# Comparing antibody variants against a DUF2171 domain-containing protein

The starting design is an antibody Fv modelled against a DUF2171 domain-containing protein from Hyphomicrobiales, with both chains resting on a patch of helix, strands and loops.

Target: MASASQIREHMDVISSDKKTVGKVDHMEGTDKIKLTKQSSPDGQHHHFIPMSWVDHVDQHVHLNKSGADVTLHWQHGRQ

Starting design: VH: QVQLVQSGAEVKKPGASVKVSCKAFGYTFTEYAIHWVRQAPGQGLEWVGWIYAGDGDTNYAQKFQGRVTMTRDTSISTAYMELSRLRSDDTAVYYCARNRLPRYDFDIWGQGTMVTVSS VL: DIQMTQSPSSVSASVGDRVTIACRASESTDFFVNWYQQRPGKAPQLLIYADTVLQSGVPSRFSGSGSGTDFTLTINSLQPEDFATYYCQQIFREPWTFGGGTKLEIK

Predicted starting complex, target first:
């Protein structure tokens, strides 16, 4: 079980089917990973990944969700 | 029914400007970006840029920078694209399309507006 | 800008055939490719998003696959209504460029 303390700024976030879905901005509390705007497809949105989607962490954050499932359910904001 | 409805065909001379409208129905206009894509006769699709309907922020392809202006009127759920200093190679069908967040695709397209630039 | 090279530019096939359309990105994609169908005289329509996911109402004979720089759209058991031009689109870096299109003609 990965913990919030393993999540660091600038880490790539990788789906279970090996898509890079974003880059870590910072932890939003202990339960959501906020991704940088610059790593979003339009450069204009922060996306949020719940910690429950994290499978394991090494130099990257690896998710237990496919890239398609991530984009179907992730949250977003412009600020 | 979710749809985008565009203004009618335009015929212009070189050097003129054209303003195409794109009215949204059936969804909350201010939650999405409207992208503009054009297609010259017999050619492929070319991305022009986008406007975020909520705040009016824009981003234009470099090729169109300085000639295109995108605006919107949230009171009538309508986006606009104005292209100035028209030349014959601007002859194309201009489409508006909704960027479906958070999935980043064009799920709804307008019917297209033919803009013909001829001397 | 990321270029999407689409091949073939046209293909003739018979009803019932399996057709594969390829799209290659000029750089490894860190995100997804969408596919659109454009019937003659009509606006494009979304077929597939996020590489592999069928848009609502799209028949199951359509499928998408790929990773890295290489992506494919496959039509299993071609139908007469599939006569159209198909476009891929990358969405991982603006401008969101389209492939040059593949015109599918029915023999």
């Amino acid at each position: 079980m990965a913990s919030a303390s393993q999540i660091r700024e600038h880490m790539d976030v990788i789906s279970s089917d090996k898509k890079t879905v974003g880059k870590v901005d910072h932890m939003e509390g202990t339960d959501k990973i906020k991704l940088t705007k610059q790593s979003s497809p339009d450069g204009q949105h922060h996306h949020f990944i719940p910690m429950s989607w994290v499978d394991h962490v090494d130099q990257h954050v690896h998710l237990n969700k496919s890239g398609a499932d991530v984009t179907l359910h992730w949250q977003h904001g412009r600020q | 029914q979710v749809q985008l409805v565009q203004s009618g065909a335009e015929v212009k001379k070189p050097g003129a400007s054209v303003k195409v409208s794109c009215k949204a129905f059936g969804y909350t206009f201010t939650e999405y970006a409207i992208h503009w894509v054009r297609q010259a006769p017999g050619q492929g699709l070319e991305w022009v840029g986008w406007i975020y309907a909520g705040d009016g922020d824009t981003n234009y392809a470099q090729k169109f920078q300085g000639r295109v202006t995108m605006t919107r009127d949230t009171s009538i759920s309508t986006a606009y694209m104005e292209l100035s200093r028209l030349r014959s190679d601007d002859t194309a069908v201009y489409y508006c399309a909704r960027n479906r967040l958070p999935r980043y695709d064009f799920d709804i397209w307008g019917q297209g507006t033919m803009v013909t630039v001829s001397s | 800008d990321i270029q999407m090279t689409q091949s073939p530019s046209s293909v003739s096939a018979s009803v019932g055939d399996r057709v594969t359309i390829a799209c290659r990105a000029s750089e490894s994609t860190d995100f997804f490719v969408n596919w659109y169908q454009q019937r003659p005289g009509k606006a494009p329509q979304l077929l597939i998003y996020a590489d592999t996911v069928l848009q609502s109402g799209v028949p199951s004979r359509f499928s998408g696959s790929g990773s890295g720089t290489d992506f494919t759209l496959t039509i299993n058991s071609l139908q007469p209504e599939d006569f159209a031009t198909y476009y891929c689109q990358q969405i991982f870096r603006e401008p969101w460029t389209f492939g040059g299109g593949t015109k599918l003609e029915i023999k």

Numbering is sequential along each chain, with no antibody scheme applied. Heavy-chain CDR-H3 lies against target Pro41, Leu72, Trp74 and nearby histidines, while CDR-H2 meets target Gln44 and Arg78. The light chain covers target Lys19 and Thr20, the loop at Pro41, and the helix around Ala68.

All structures and binding outcomes here come from computation, not measurement. Each step is ranked against the baseline, meaning the best design so far.

## 1. Heavy-chain Phe106Leu

Phe106 sits in CDR-H3 and has no consistent contact with the target. Taken on its own, Phe106Leu appears to strongly disfavor predicted binding. The variant cannot be placed reliably on the target, so the aromatic ring may be supporting the loop from within the antibody. Phe106 stays.

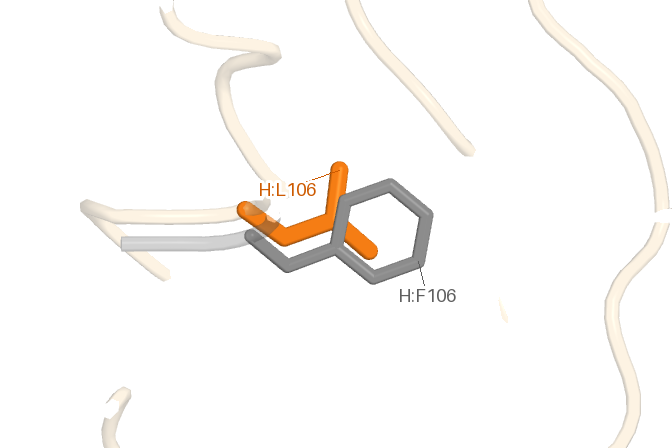
Heavy-chain Phe106Leu has no target residue near enough to draw; close-ups show the old side chain in gray, the new in orange and any target residues in blue. Each close-up shows one of several predicted models, with close polar atoms joined by dashes; the description keeps to bonds found in a majority of the models.

## 2. Light-chain Phe31Val

In CDR-L1, Phe31 makes a backbone hydrogen bond to target Lys19 and rests against target Val21, Pro41, Thr71 and Trp74. The predicted call on Phe31Val is essentially no change in binding. Valine only grazes Lys19, but light-chain Asp30 gains contact with Lys19 and a hydrogen bond to target Thr20, which may compensate. The baseline stands.

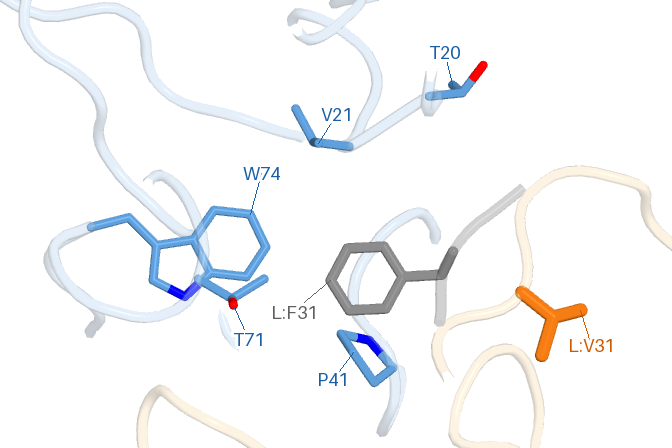
Light-chain Phe31Val is shown with target Thr20, Val21, Pro41, Thr71 and Trp74.

## 3. Heavy-chain Arg103Thr

Arg103 in CDR-H3 leans on Leu72 of the target helix. The modelled grip of the Arg103Thr variant tightens, and it becomes the baseline. Threonine keeps that contact and light-chain Val53 now reaches Leu72 too, although light-chain Phe31 loses target Thr71. A short, uncharged side chain plausibly lets the antibody close around the leucine.

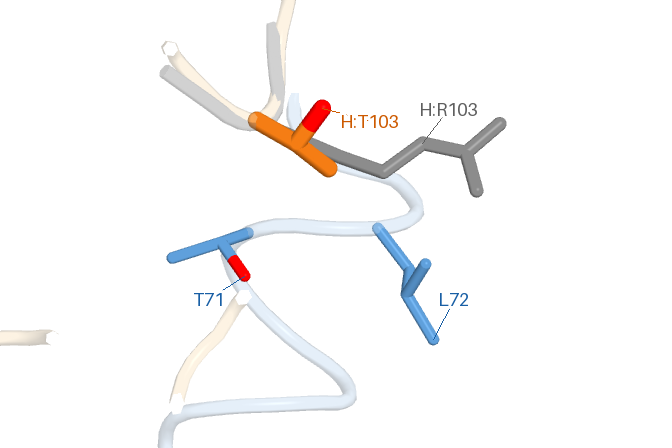
Heavy-chain Arg103Thr appears beside target Thr71 and Leu72.

## 4. Heavy-chain Pro102Tyr

Pro102, also in CDR-H3, lies against target Trp74 and makes a backbone hydrogen bond to it. Here's what Pro102Tyr does to this binder: it sharply lowers predicted affinity. No dependable binding pose emerges. Proline restricts the backbone, so replacing it may disturb the loop's shape, and tyrosine may also be too bulky. Proline is retained.

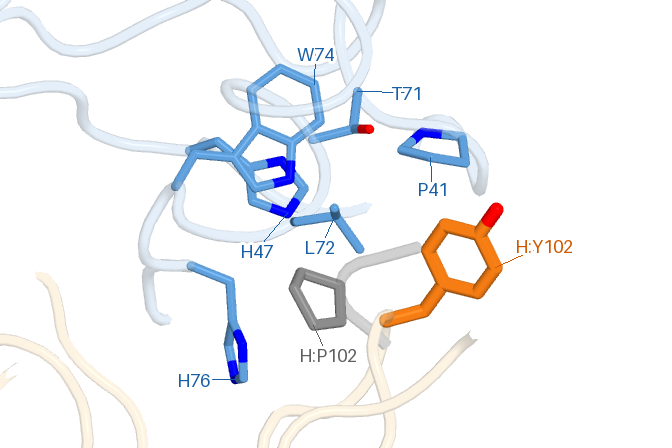
Heavy-chain Pro102Tyr is drawn among target residues including His47, Leu72, Trp74 and His76.

## 5. Light-chain Asp30Gln

In this baseline, Asp30 of CDR-L1 touches target Lys19. Given Asp30Gln, the binder is expected to bind about as well as before. Glutamine settles against target Thr20 instead, apparently an even trade, which suggests that a negative charge is not essential here. The replacement is not carried forward.

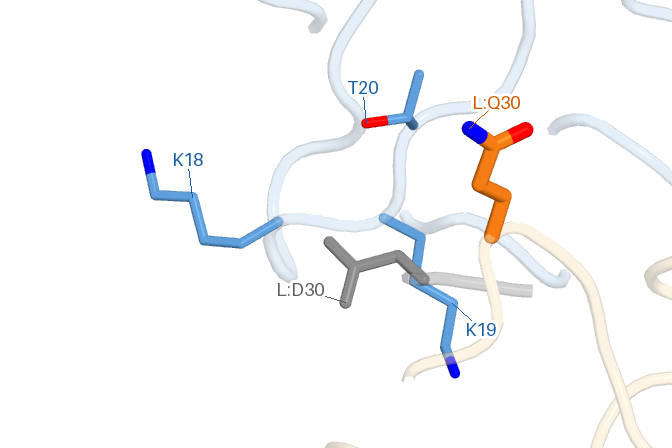
Light-chain Asp30Gln is shown with target Lys18, Lys19 and Thr20.

## 6. Light-chain Trp96Gly

Trp96 in CDR-L3 covers target Pro41 and Asp42 and hydrogen-bonds to the Pro41 backbone. By itself, Trp96Gly appears to heavily disfavor modelled binding, so tryptophan stays. Glycine makes no lasting contact, light-chain Phe31 loses its bond to target Lys19, and light-chain Phe32 leaves target Lys19 and Gly67. The large indole probably helps seat the light chain as a whole.

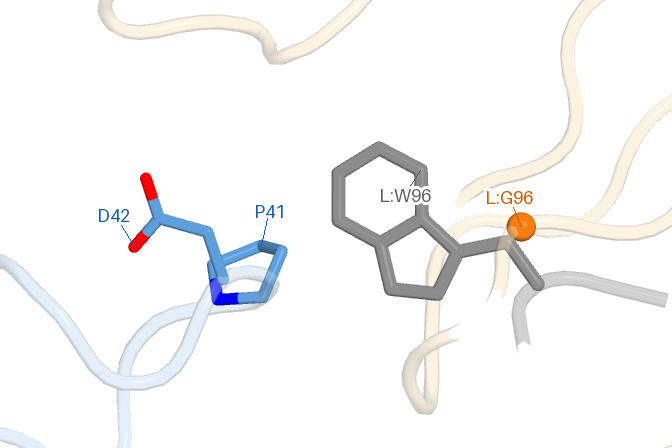
Light-chain Trp96Gly appears next to target Pro41 and Asp42.

## 7. Heavy-chain Asp105Asn

Asp105 belongs to CDR-H3 but has no regular partner on the target. For Asp105Asn, the predicted call is little or no effect on binding. Asparagine finds no partner either, and its similar shape may be all this position needs. The baseline is unchanged.

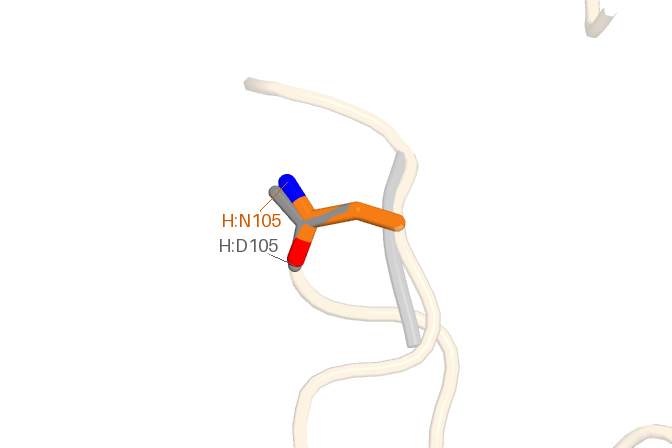
Heavy-chain Asp105Asn is shown with no target residue close enough to draw.

## 8. Light-chain Phe92Arg

Phe92 in CDR-L3 only brushes target Pro41. The computed grip of the Phe92Arg variant tightens, and the replacement joins heavy-chain Arg103Thr in the baseline. Arginine likewise just brushes Pro41, while light-chain Phe31 loses its backbone hydrogen bond to target Lys19. These contacts do not explain the gain.

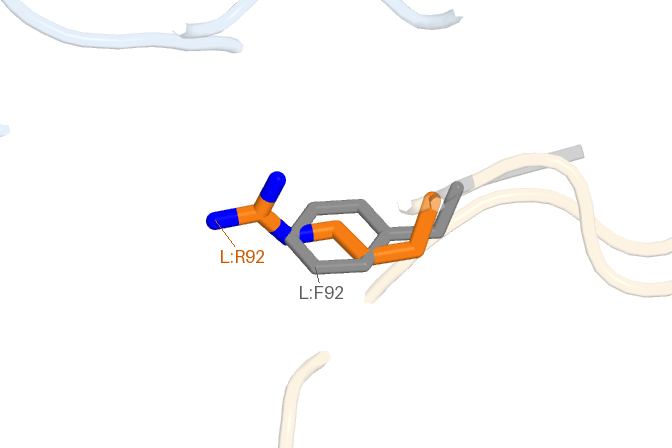
Light-chain Phe92Arg is pictured with no target residue in drawing range.

## 9. Light-chain Ile91Leu

Next door in CDR-L3, Ile91 has a marginal contact with target Pro41. What Ile91Leu does to this binder is lower its predicted affinity. Leucine's contact is just as faint, so the interface gives no clear reason. Moving the side-chain branch could upset packing within the antibody. Isoleucine is kept.

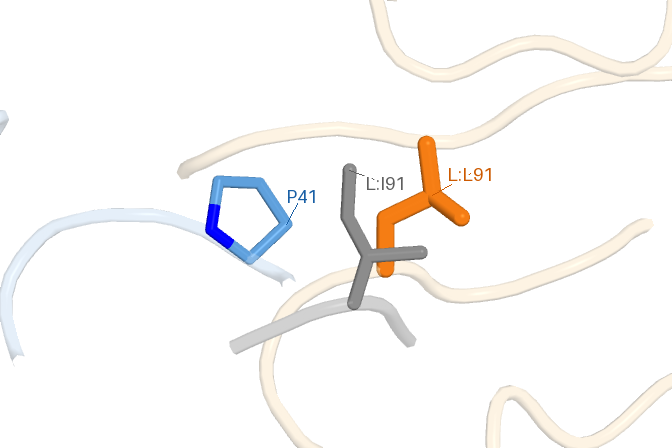
Light-chain Ile91Leu is drawn beside target Pro41.

## 10. Heavy-chain Leu101Lys

Leu101 in CDR-H3 nestles against the target's strand residues His45 and His76. With Leu101Lys, the binder is expected to bind far worse, and the baseline holds. Lysine hydrogen-bonds to His45, but heavy-chain Tyr104 loses its own bond to that histidine, and light-chain Phe32 leaves target Thr71. A charged tip seems a poor substitute for nonpolar packing against these rings.

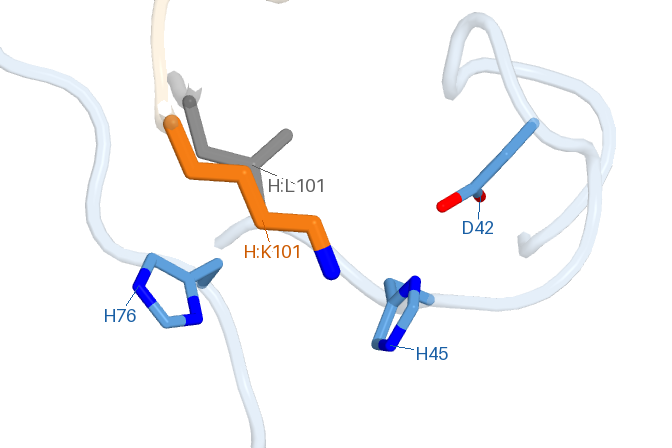
Heavy-chain Leu101Lys is shown with target Asp42, His45 and His76.

## 11. Light-chain Asp51Gln

Asp51 in CDR-L2 forms a salt bridge with target Lys19. Taken alone, Asp51Gln appears to disfavor binding in the prediction. Glutamine keeps no stable contact with the target, and the loss of the charge pair is the likely cost. Asp51 remains.

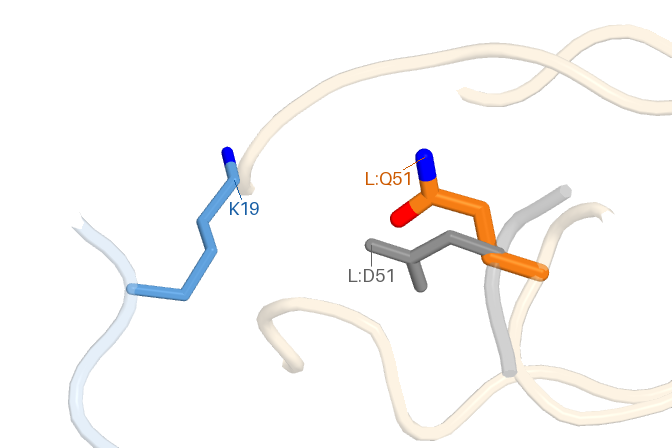
Light-chain Asp51Gln appears with target Lys19.

## 12. Heavy-chain Pro102Ile

This step returns to Pro102, with its packing and backbone hydrogen bond to target Trp74. The predicted call on Pro102Ile is greatly reduced binding, so proline stays. As with tyrosine, the complex has no reliable arrangement. Since an aliphatic and an aromatic replacement both fare badly, proline's geometry probably matters more than hydrophobicity alone.

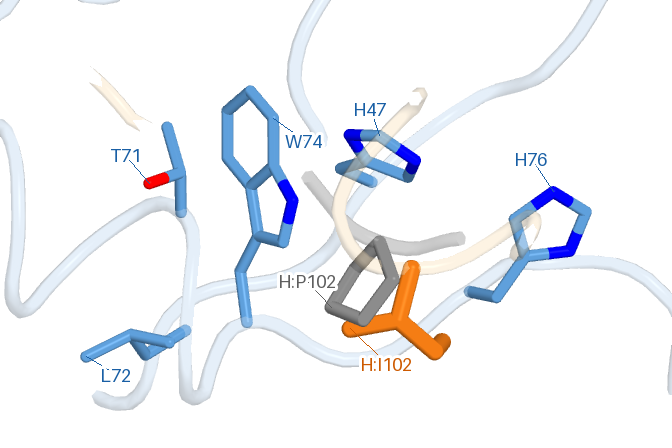
Heavy-chain Pro102Ile is drawn with target His47, Thr71, Leu72, Trp74 and His76.

## 13. Light-chain Asp30Asn

Asp30 now touches target Lys19 and shares a backbone-to-backbone hydrogen bond with target Thr20. The modelled grip of the Asp30Asn variant loosens, and the baseline stands. Asparagine keeps the Lys19 contact but not the bond. Light-chain Ala50 loses target Ala68, while heavy-chain Tyr104 gains packing against target His45. A shift in seating may be responsible, since glutamine also removes the charge and is tolerated on an earlier baseline.

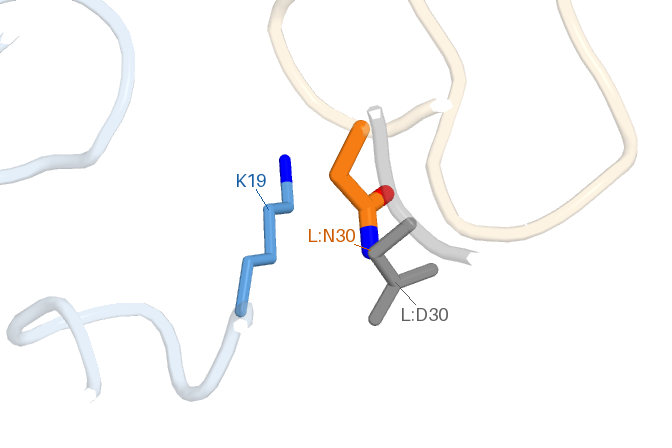
Light-chain Asp30Asn is shown near target Lys19, with the old binder laid onto the new pose.

## 14. Heavy-chain Asp55Ile + light-chain Phe31Val

Asp55 in CDR-H2 forms a salt bridge with target Arg78, and Phe31 in this baseline rests on target Pro41. Given Asp55Ile + Phe31Val, the binder is expected to bind better, and both are carried forward.

Ile55 only skims Arg78, which remains paired with heavy-chain Asp57. Val31 makes a backbone hydrogen bond to target Lys19, and light-chain Asp30 gains a hydrogen bond to the backbone of target Thr20. CDR-L1 may fit more closely, but neither replacement can take the credit: Phe31Val alone is neutral on the starting design, and Asp55Ile is never tested alone.

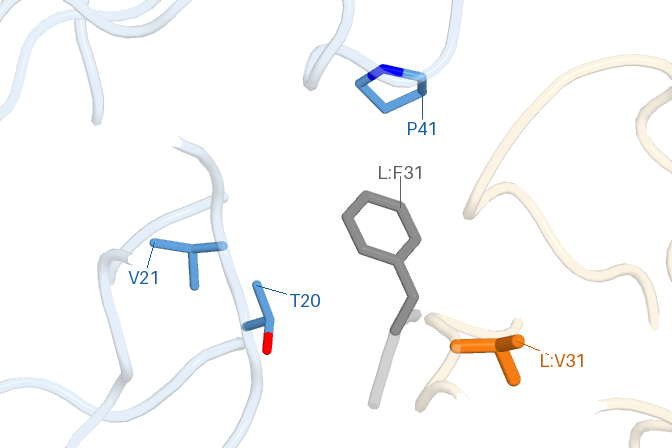
Light-chain Phe31Val appears with target Thr20, Val21 and Pro41.

## 15. Heavy-chain Leu101Asp

Leu101 still lies against target His45 and His76. Here's what Leu101Asp does: it lowers computed affinity by a wide margin, so leucine is retained. Aspartate touches and hydrogen-bonds to His76 but gives up His45. Heavy-chain Tyr104 also loses its bond to His45, and heavy-chain Asp57 its salt bridge to target Arg78. With either charge faring poorly, this site seems to prefer a hydrophobic side chain.

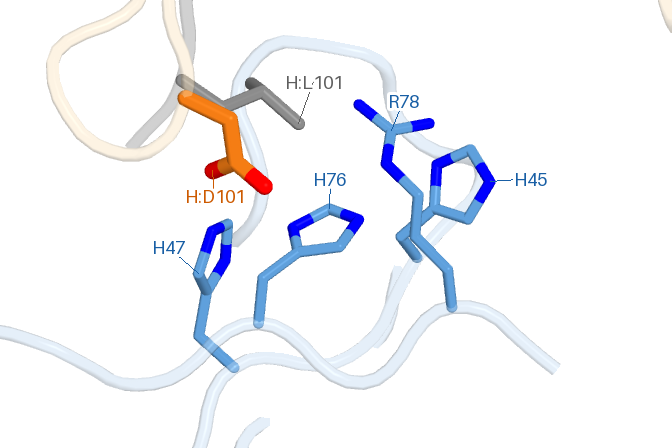
Heavy-chain Leu101Asp is drawn with target His45, His47, His76 and Arg78.

## 16. Light-chain Asp30Asn

In the current baseline, Asp30 contacts target Lys19 and hydrogen-bonds to the backbone of target Thr20. On its own, Asp30Asn again appears to disfavor predicted binding and is not kept. Asparagine retains the bond but shifts its packing from Lys19 to Thr20, and light-chain Arg92 loses a hydrogen bond that it makes to the Thr20 backbone in this baseline. As in step 13, altered local geometry is a plausible cause.

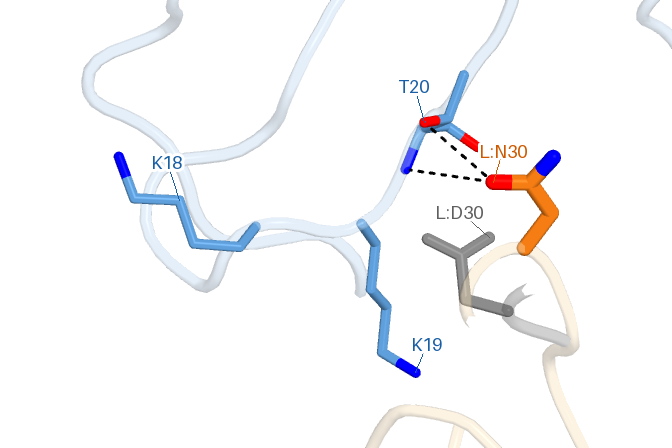
Light-chain Asp30Asn is shown alongside target Lys18, Lys19 and Thr20.

## The top-ranked design and what this target wants

The best design comes from step 14 and carries heavy-chain Asp55Ile + Arg103Thr with light-chain Phe31Val + Phe92Arg. It is predicted to bind far better than the start, with a confidently modelled interface.

Final design: VH: QVQLVQSGAEVKKPGASVKVSCKAFGYTFTEYAIHWVRQAPGQGLEWVGWIYAGIGDTNYAQKFQGRVTMTRDTSISTAYMELSRLRSDDTAVYYCARNRLPTYDFDIWGQGTMVTVSS VL: DIQMTQSPSSVSASVGDRVTIACRASESTDVFVNWYQQRPGKAPQLLIYADTVLQSGVPSRFSGSGSGTDFTLTINSLQPEDFATYYCQQIRREPWTFGGGTKLEIK

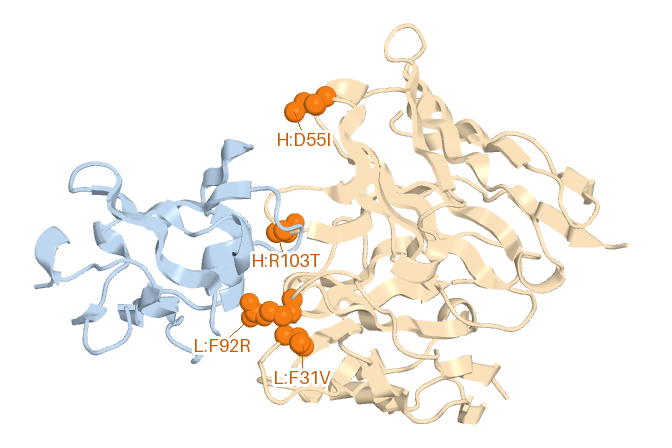
The whole final complex shows the target in pale blue, the binder in pale orange and the side chains that differ from the start as orange spheres.

In the heavy chain, the predictions favor hydrophobic Leu101 against target His45 and His76, Pro102 against target Trp74, and compact threonine over arginine at 103 beside target Leu72. Aromatic Tyr104, bonded to target His45 and His47, and acidic Asp57, paired with target Arg78, also belong to the modelled interface, though neither is varied.

In the light chain, they favor bulky Trp96 over target Pro41 and Asp42, and acidic Asp51 opposite target Lys19. They also prefer isoleucine to leucine at 91, arginine to phenylalanine at 92, and aspartate to asparagine at 30, while position 31 needs no aromatic ring.

The predictions weigh most heavily against putting a charge at heavy-chain 101, replacing heavy-chain Pro102, stripping the side chain from light-chain Trp96, or swapping heavy-chain Phe106 for leucine, even though that phenylalanine has no consistent contact with the target.